Designing a minibinder against a stress-response A/B barrel protein

The target is a stress-response A/B barrel domain-containing protein from Actinomycetes. The site is a largely helical surface, where a patch of mostly uncharged side chains lies beside a mixture of aspartates and arginines. The binder is a helical minibinder of 66 residues.

Target sequence: MITHTMLVSFADPIPDEELERFVSDIENAMADTGVVRRFHAQRHIAVDGEQAIPAFIATAVLQFEVSSEADLATLFAAPGASPVIHTWQARRPYRVAWVNHETSA

Starting binder sequence: SMGEALAEFDDRTREAIKAGDREALEEILKEFEEIFREAGEDELFKYAKKIMERRAREAEEERANQ

The predicted pose of the binder on its target:
């Protein structure tokens, strides 16, 4: 089992409802590939003073579990991702860090 | 930009779907289909349209459950 972990950081504050729309749009685009076994998303929990730390501080984490490296390639090629990414980058610019790793037991 | 056109399409179609305004939705589709065709971006619009169609079906199913 392989997990694609995606950290997203919006340049400006985003209302909770808009973040939920973003997460739902990404989830639906990835699920349409047929290879997603499990999906998880969690919001960042803020800590006082964190803005003073020179770090990439994400708004949310999204995780997609797939069965194989072949399925991972299929997930990466999701055709529905392009319009979702273009839409949200224009609406609310964000940065992404991601890693593909073995799923923790 | 194409991102801005996609964002406008997304905003306007979500509003029309929420209102159940099928006539408005059809007008939006015709307008943006032409915009993307003229820009040479038919394939990008094809996937955006599929997303909108899924949302429209989901909204109709939700209303049918009331």
């Amino acid at each position: 089992m392989i997990t694609h972990t995606m950290l997203v950081s919006f340049a400006d504050p985003i209302p909770d409802e808009e973040l939920e729309r973003f997460v739902s749009d990404i989830e639906n685009a990835m699920a349409d590939t047929g290879v997603v076994r499990r999906f998880h998303a969690q919001r960042h929990i803020a800590v006082d003073g964190e803005q003073a730390i020179p770090a990439f501080i994400a708004t949310a984490v999204l995780q997609f579990e797939v069965s194989s490296e072949a399925d991972l390639a299929t997930l990466f090629a999701a055709p529905g991702a392009s319009p979702v990414i273009h839409t949200w980058q224009a609406r609310r610019p964000y940065r992404v860090a991601w890693v593909n790793h073995e799923t923790s037991a | 930009s194409m991102g801005e056109a996609l964002a406008e399409f997304d905003d306007r179609t979500r509003e029309a779907i929420k209102a159940g305004d099928r006539e408005a939705l059809e007008e939006i589709l015709k307008e943006f289909e032409e915009i993307f065709r003229e820009a040479g971006e038919d394939e990008l619009f094809k996937y955006a349209k599929k997303i909108m169609e899924r949302r429209a079906r989901e909204a109709e199913e939700e209303r049918a459950n009331q």

Every structure here is a prediction, and every gain or loss in binding is computed from such predictions, not measured.

At the start, the binder meets the target with helices 1 and 3. Its L6, L44, Y47 and I51 gather around target P83. Salt bridges join binder D10 and D11 to target R91, binder R14 and R55 to target D25, and binder R54 to target D32. Each round alters the baseline, the best design so far, and is judged against it.

1. What happens when L6Q puts a polar side chain in place of a leucine on binder helix 1? The change is predicted to be very harmful. Leucine rests against target P83, H86 and T87, whereas the glutamine variant cannot be placed reliably on the target. A likely reason is that an amide is costly to shield from water unless it finds hydrogen-bond partners.

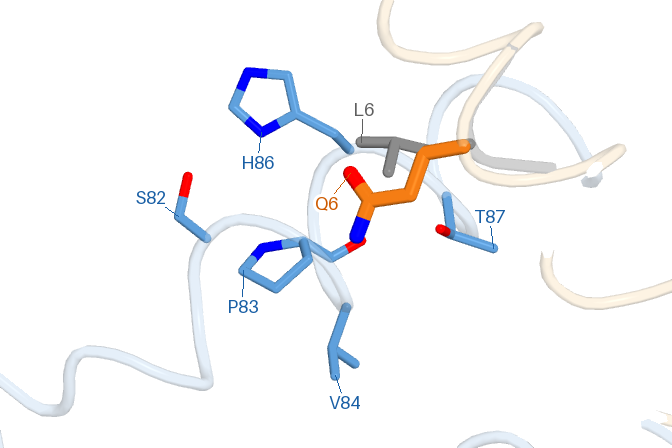
L6Q laid onto the earlier pose, with the old side chain gray, the new one orange, and target S82, P83, V84, H86 and T87 blue. In every panel, a dashed line is a polar contact in that particular model; the discussion ignores those that don't recur across predictions.

2. How does L44S, on helix 3, compare with the baseline? It is predicted to be harmful. The leucine lies against target S82 and P83, and with serine the binding arrangement becomes uncertain. Serine is short and polar, so it probably cannot cover the proline ring as leucine does.

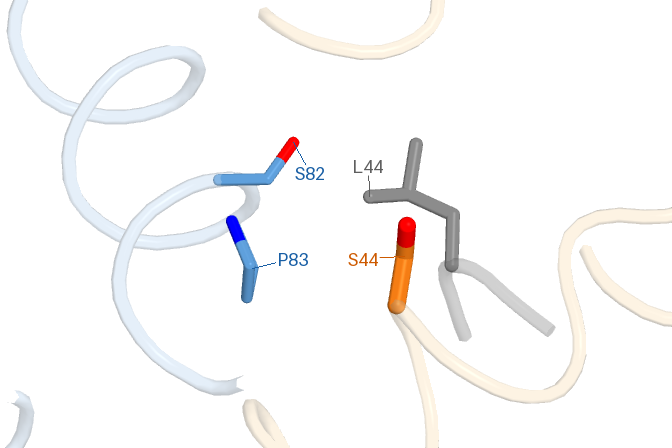
Binder L44S beside target S82 and P83.

3. Suppose A48E brings a long acidic side chain to helix 3: what follows? Severe harm is predicted. Alanine only grazes target P83, and the glutamate variant has no dependable placement. The position may offer too little room, and nothing to compensate a partly buried charge.

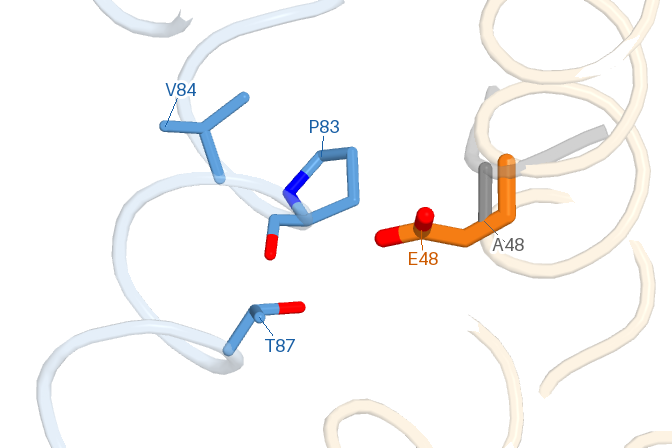
A48E overlaid on the earlier pose, with target P83, V84 and T87.

4. What should we expect from R14Y, which trades a charge on helix 1 for an aromatic ring? This change is predicted to be harmful. The arginine lies against target R21, despite their like charges, and forms a salt bridge with target D25. Where the tyrosine variant sits is unclear, but losing the bridge plausibly costs more than relieving the repulsion gains.

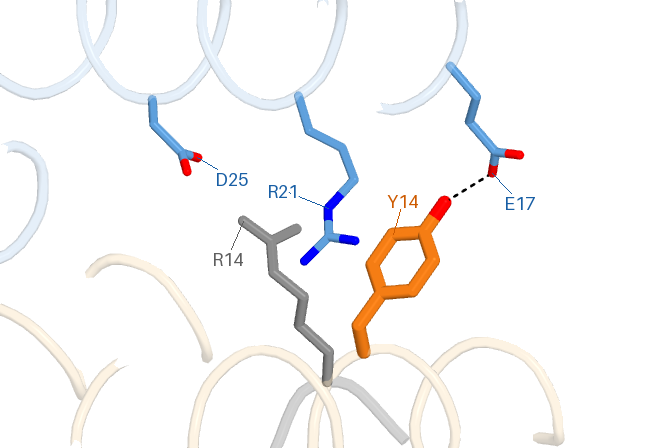
Binder R14Y near target E17, R21 and D25.

5. And if L6F keeps position 6 hydrophobic but enlarges it? Phenylalanine is predicted to be harmful, though less so than glutamine. Leucine's packing against target P83, H86 and T87 gives way to an uncertain complex. Together, the two changes suggest that shape matters here as well as hydrophobicity, since a broad, flat ring fills space differently from a branched chain.

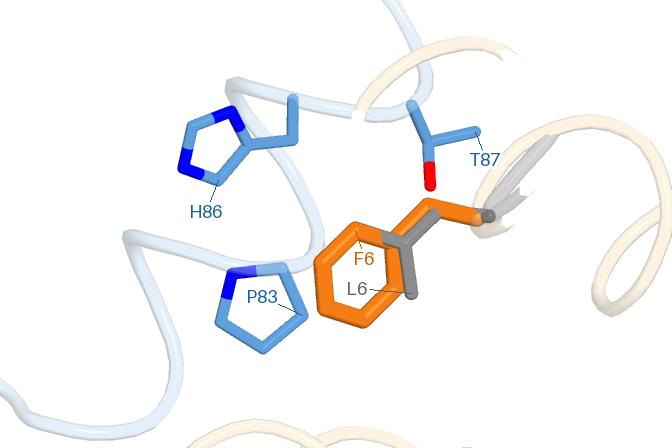
Binder L6F with target P83, H86 and T87.

6. Near the beginning of helix 1, what does G3E do? It is predicted to be strongly harmful. Glycine just brushes target H86, T87 and A90, and no convincing arrangement emerges with glutamate. Glutamate usually suits a helix better, but here the absence of a side chain may let the two proteins approach closely.

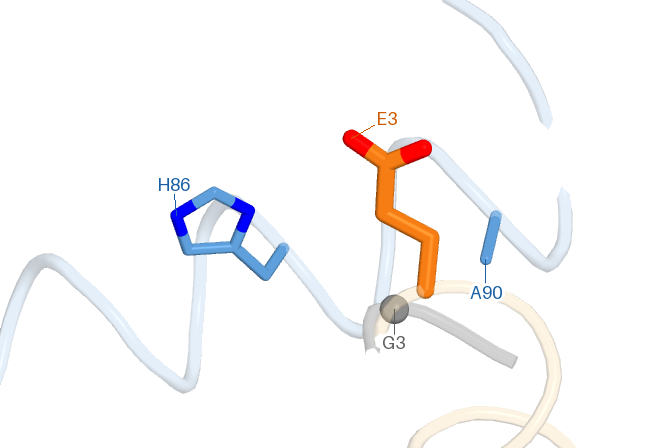
Binder G3E next to target H86 and A90.

7. Back on helix 3, how does L44K fare? Lysine is predicted to be harmful. It replaces the leucine that covers target S82 and P83, and leaves the binder's position in doubt. A short polar residue and a long charged one both fall behind here, which points to a preference for nonpolar packing.

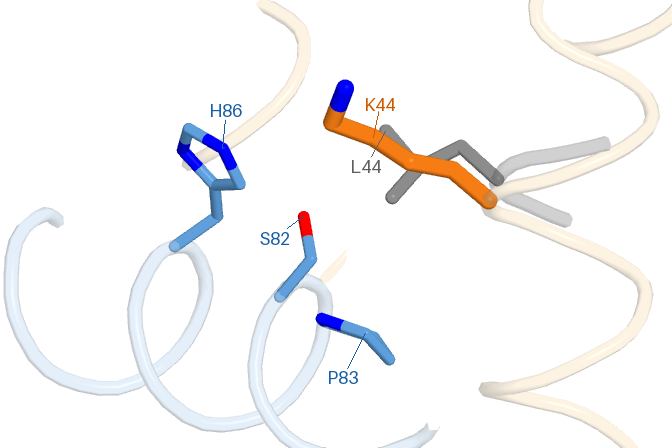
Binder L44K alongside target S82, P83 and H86.

8. What comes of making two neighbours on helix 3 more hydrophobic, with Y47F and A48I? The pair is predicted to be very harmful. In the baseline, Y47 leans on target P79 and P83, while A48 skims P83. The variant gives no trustworthy contacts to compare. Crowding by the branched isoleucine is possible, but its effect cannot be separated from the loss of the tyrosine hydroxyl.

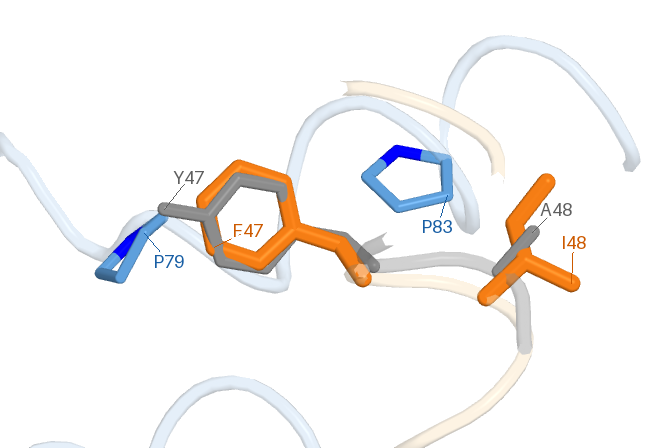
Binder Y47F and A48I with target P79 and P83.

9. What about Y47D alone, which swaps the ring for a short acid? This is predicted to be helpful, and it enters the baseline. Aspartate still sits against target P79 and P83, and binder I51 gains a contact with target G80. The ring appears dispensable, and a smaller residue may let helix 3 settle closer.

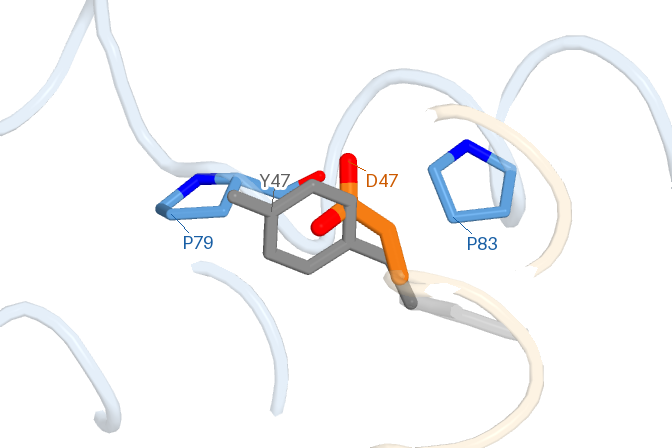
Binder Y47D beside target P79 and P83.

10. With D47 in place, what is the effect of F36M on helix 2 together with R54H on helix 3? The combination is predicted to be very helpful, and both changes are carried forward. Position 36 has no lasting contact with the target before or after. At position 54, arginine's contact with target N28 and salbridge with target D32 give way to a histidine that lies against D32 and hydrogen-bonds to it. The binder also shifts: its L6 leaves target P83, H86 and T87 for A90 and R91, and its D10 now packs against R91. The shorter histidine, a repacked binder interior, or both could favor this seating, so neither change can take the credit alone.

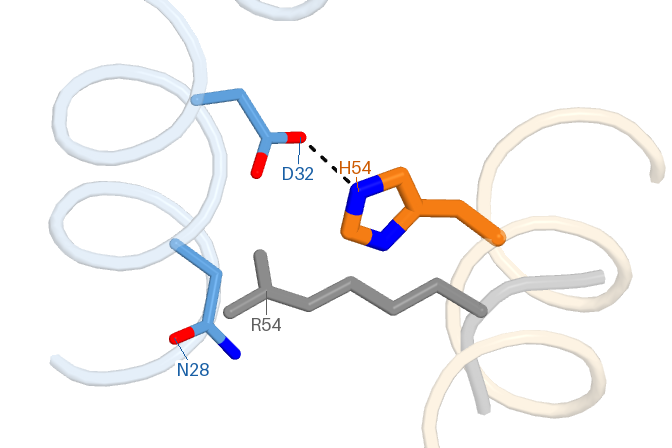
Binder R54H with target N28 and D32.

11. How does this baseline respond to A7Q and R14W, both on helix 1? Together they are predicted to be highly harmful. Where alanine hardly reaches target R91, glutamine packs against it and hydrogen-bonds to target R92. Tryptophan, however, loses the salt bridge to target D25 and only grazes target R21. Binder H54 picks up a contact with target N28, while binder D10 and D11 come near the like-charged target E18. The lost bridge and new repulsion may outweigh the added contacts, though the two changes are not tested apart.

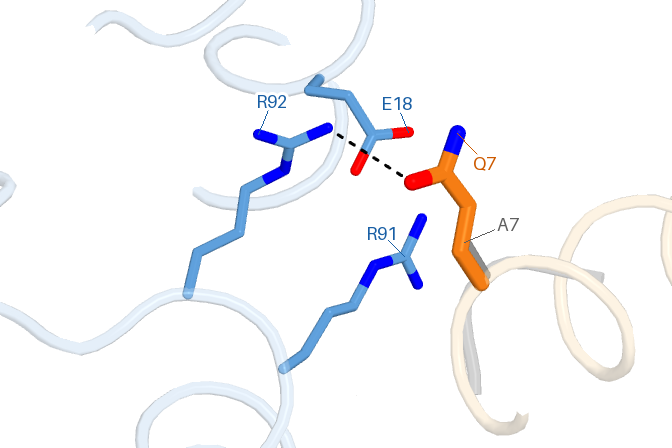
Binder A7Q among target E18, R91 and R92.

12. What if R14D reverses the charge at position 14? The reversal is predicted to be very harmful. Aspartate turns the repulsion with target R21 into a salt bridge, but gives up the bridge to target D25. Binder R55 now lies close to the positive R21, and binder H54 touches target N28. The D25 pairing seems the more valuable, and the repulsion may simply have moved elsewhere.

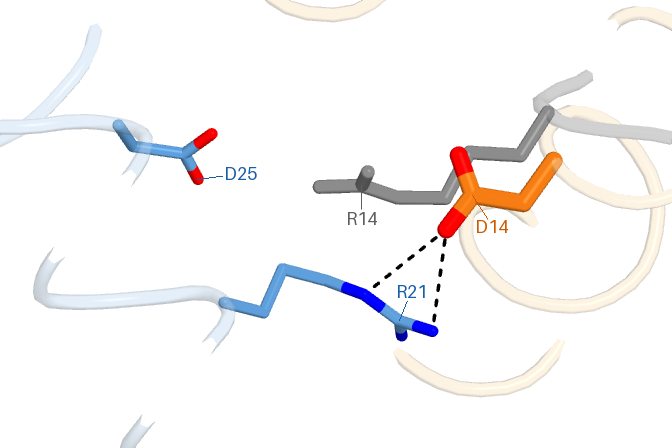
Binder R14D near target R21 and D25.

13. What does A48L bring to helix 3 in the shifted arrangement? It is predicted to be strongly harmful. Alanine lightly touches target T87, and leucine makes only glancing contact with target P83 and T87. These contacts do not explain so large a loss, though every larger residue tried here, alone or paired, fits the idea that the position needs to stay small.

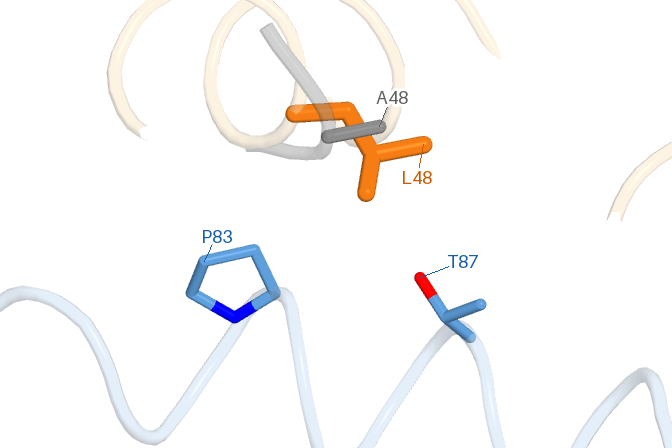
A48L with target P83 and T87, the old binder laid onto the new pose.

14. Farther along helix 3, how does R55L turn out? The prediction is that it is very harmful. Arginine forms a salt bridge with target D25, and the leucine variant finds no well-defined seat. Leucine can neither balance a carboxylate's charge nor hydrogen-bond to it through its side chain, which probably accounts for the loss.

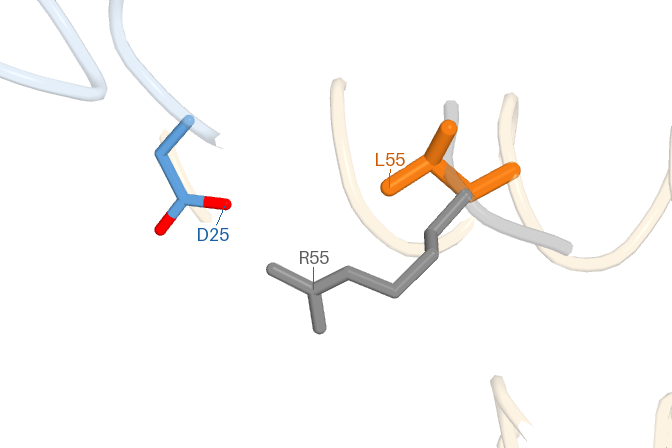
R55L superimposed on the earlier pose, with target D25.

15. What follows when T13S removes a single methyl group from helix 1? The change is predicted to be helpful, and the baseline takes it up. Neither threonine nor serine keeps up a contact with the target, so the contacts offer no explanation. An indirect effect on the binder's own packing is conceivable.

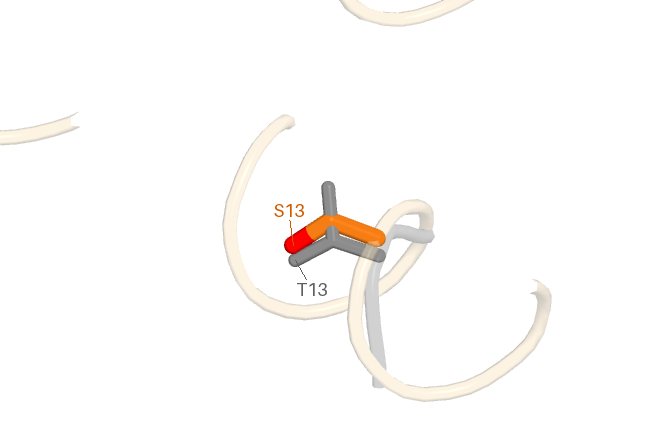
Binder T13S, with no target residue near enough to draw.

16. How does R14Y behave now that the baseline carries S13, M36, D47 and H54? Here it is predicted to be very harmful. The arginine lies against target R21 and pairs with target D25, while tyrosine again leaves the complex unresolved. Tyrosine, tryptophan and aspartate all lack the positive charge needed for that pairing, which is the simplest reading of the results at this position.

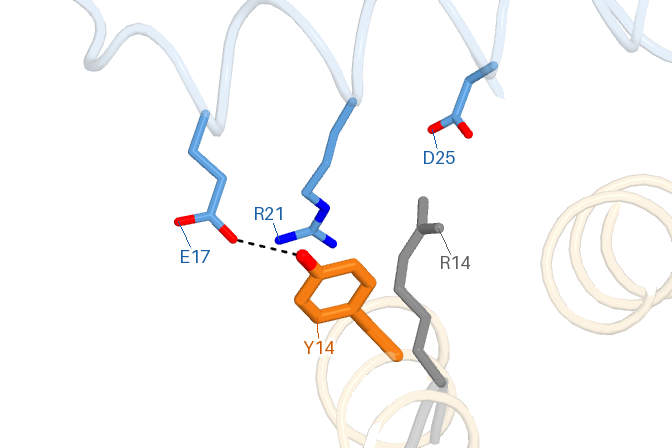
Binder R14Y shown with target E17, R21 and D25.

The best design is the baseline left by round 15. It carries T13S, F36M, Y47D and R54H, is predicted to be far better than the start, and has an interface modelled with confidence.

Final binder sequence: SMGEALAEFDDRSREAIKAGDREALEEILKEFEEIMREAGEDELFKDAKKIMEHRAREAEEERANQ

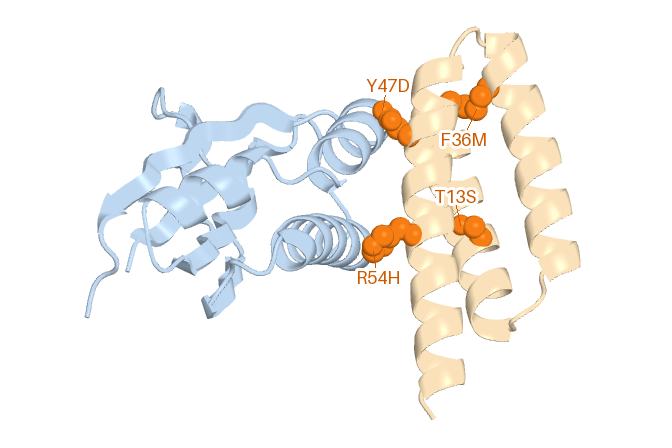
The whole final complex, with the target pale blue, the binder pale orange, and side chains that differ from the start as orange spheres.

So what does this target want from a binder? The predictions favor arginines at binder positions 14 and 55, both paired with target D25, even though one must sit beside target R21. In the final model, binder D10 and D11 form salt bridges with R21, and D10 also pairs with target R91, although neither acid is varied. Binder H54 hydrogen-bonds to target D32, and is favored in combination with M36. Serine is favored at position 13, without a direct contact.

For packing, the predictions favor leucines at binder positions 6 and 44, both tested only before the binder shifts. L6 ends up against target A90 and R91, and L44 against target H86, T87 and A90. Binder I51, never varied, covers target P83, V84 and T87. At binder position 47, a short aspartate is preferred to tyrosine, and in the final model it rests on target P83 and H86 and hydrogen-bonds to the histidine.

The predictions argue against polar or aromatic replacements at binder position 6, polar or charged ones at 44, larger side chains in place of G3 or A48, and giving up either salt bridge to target D25.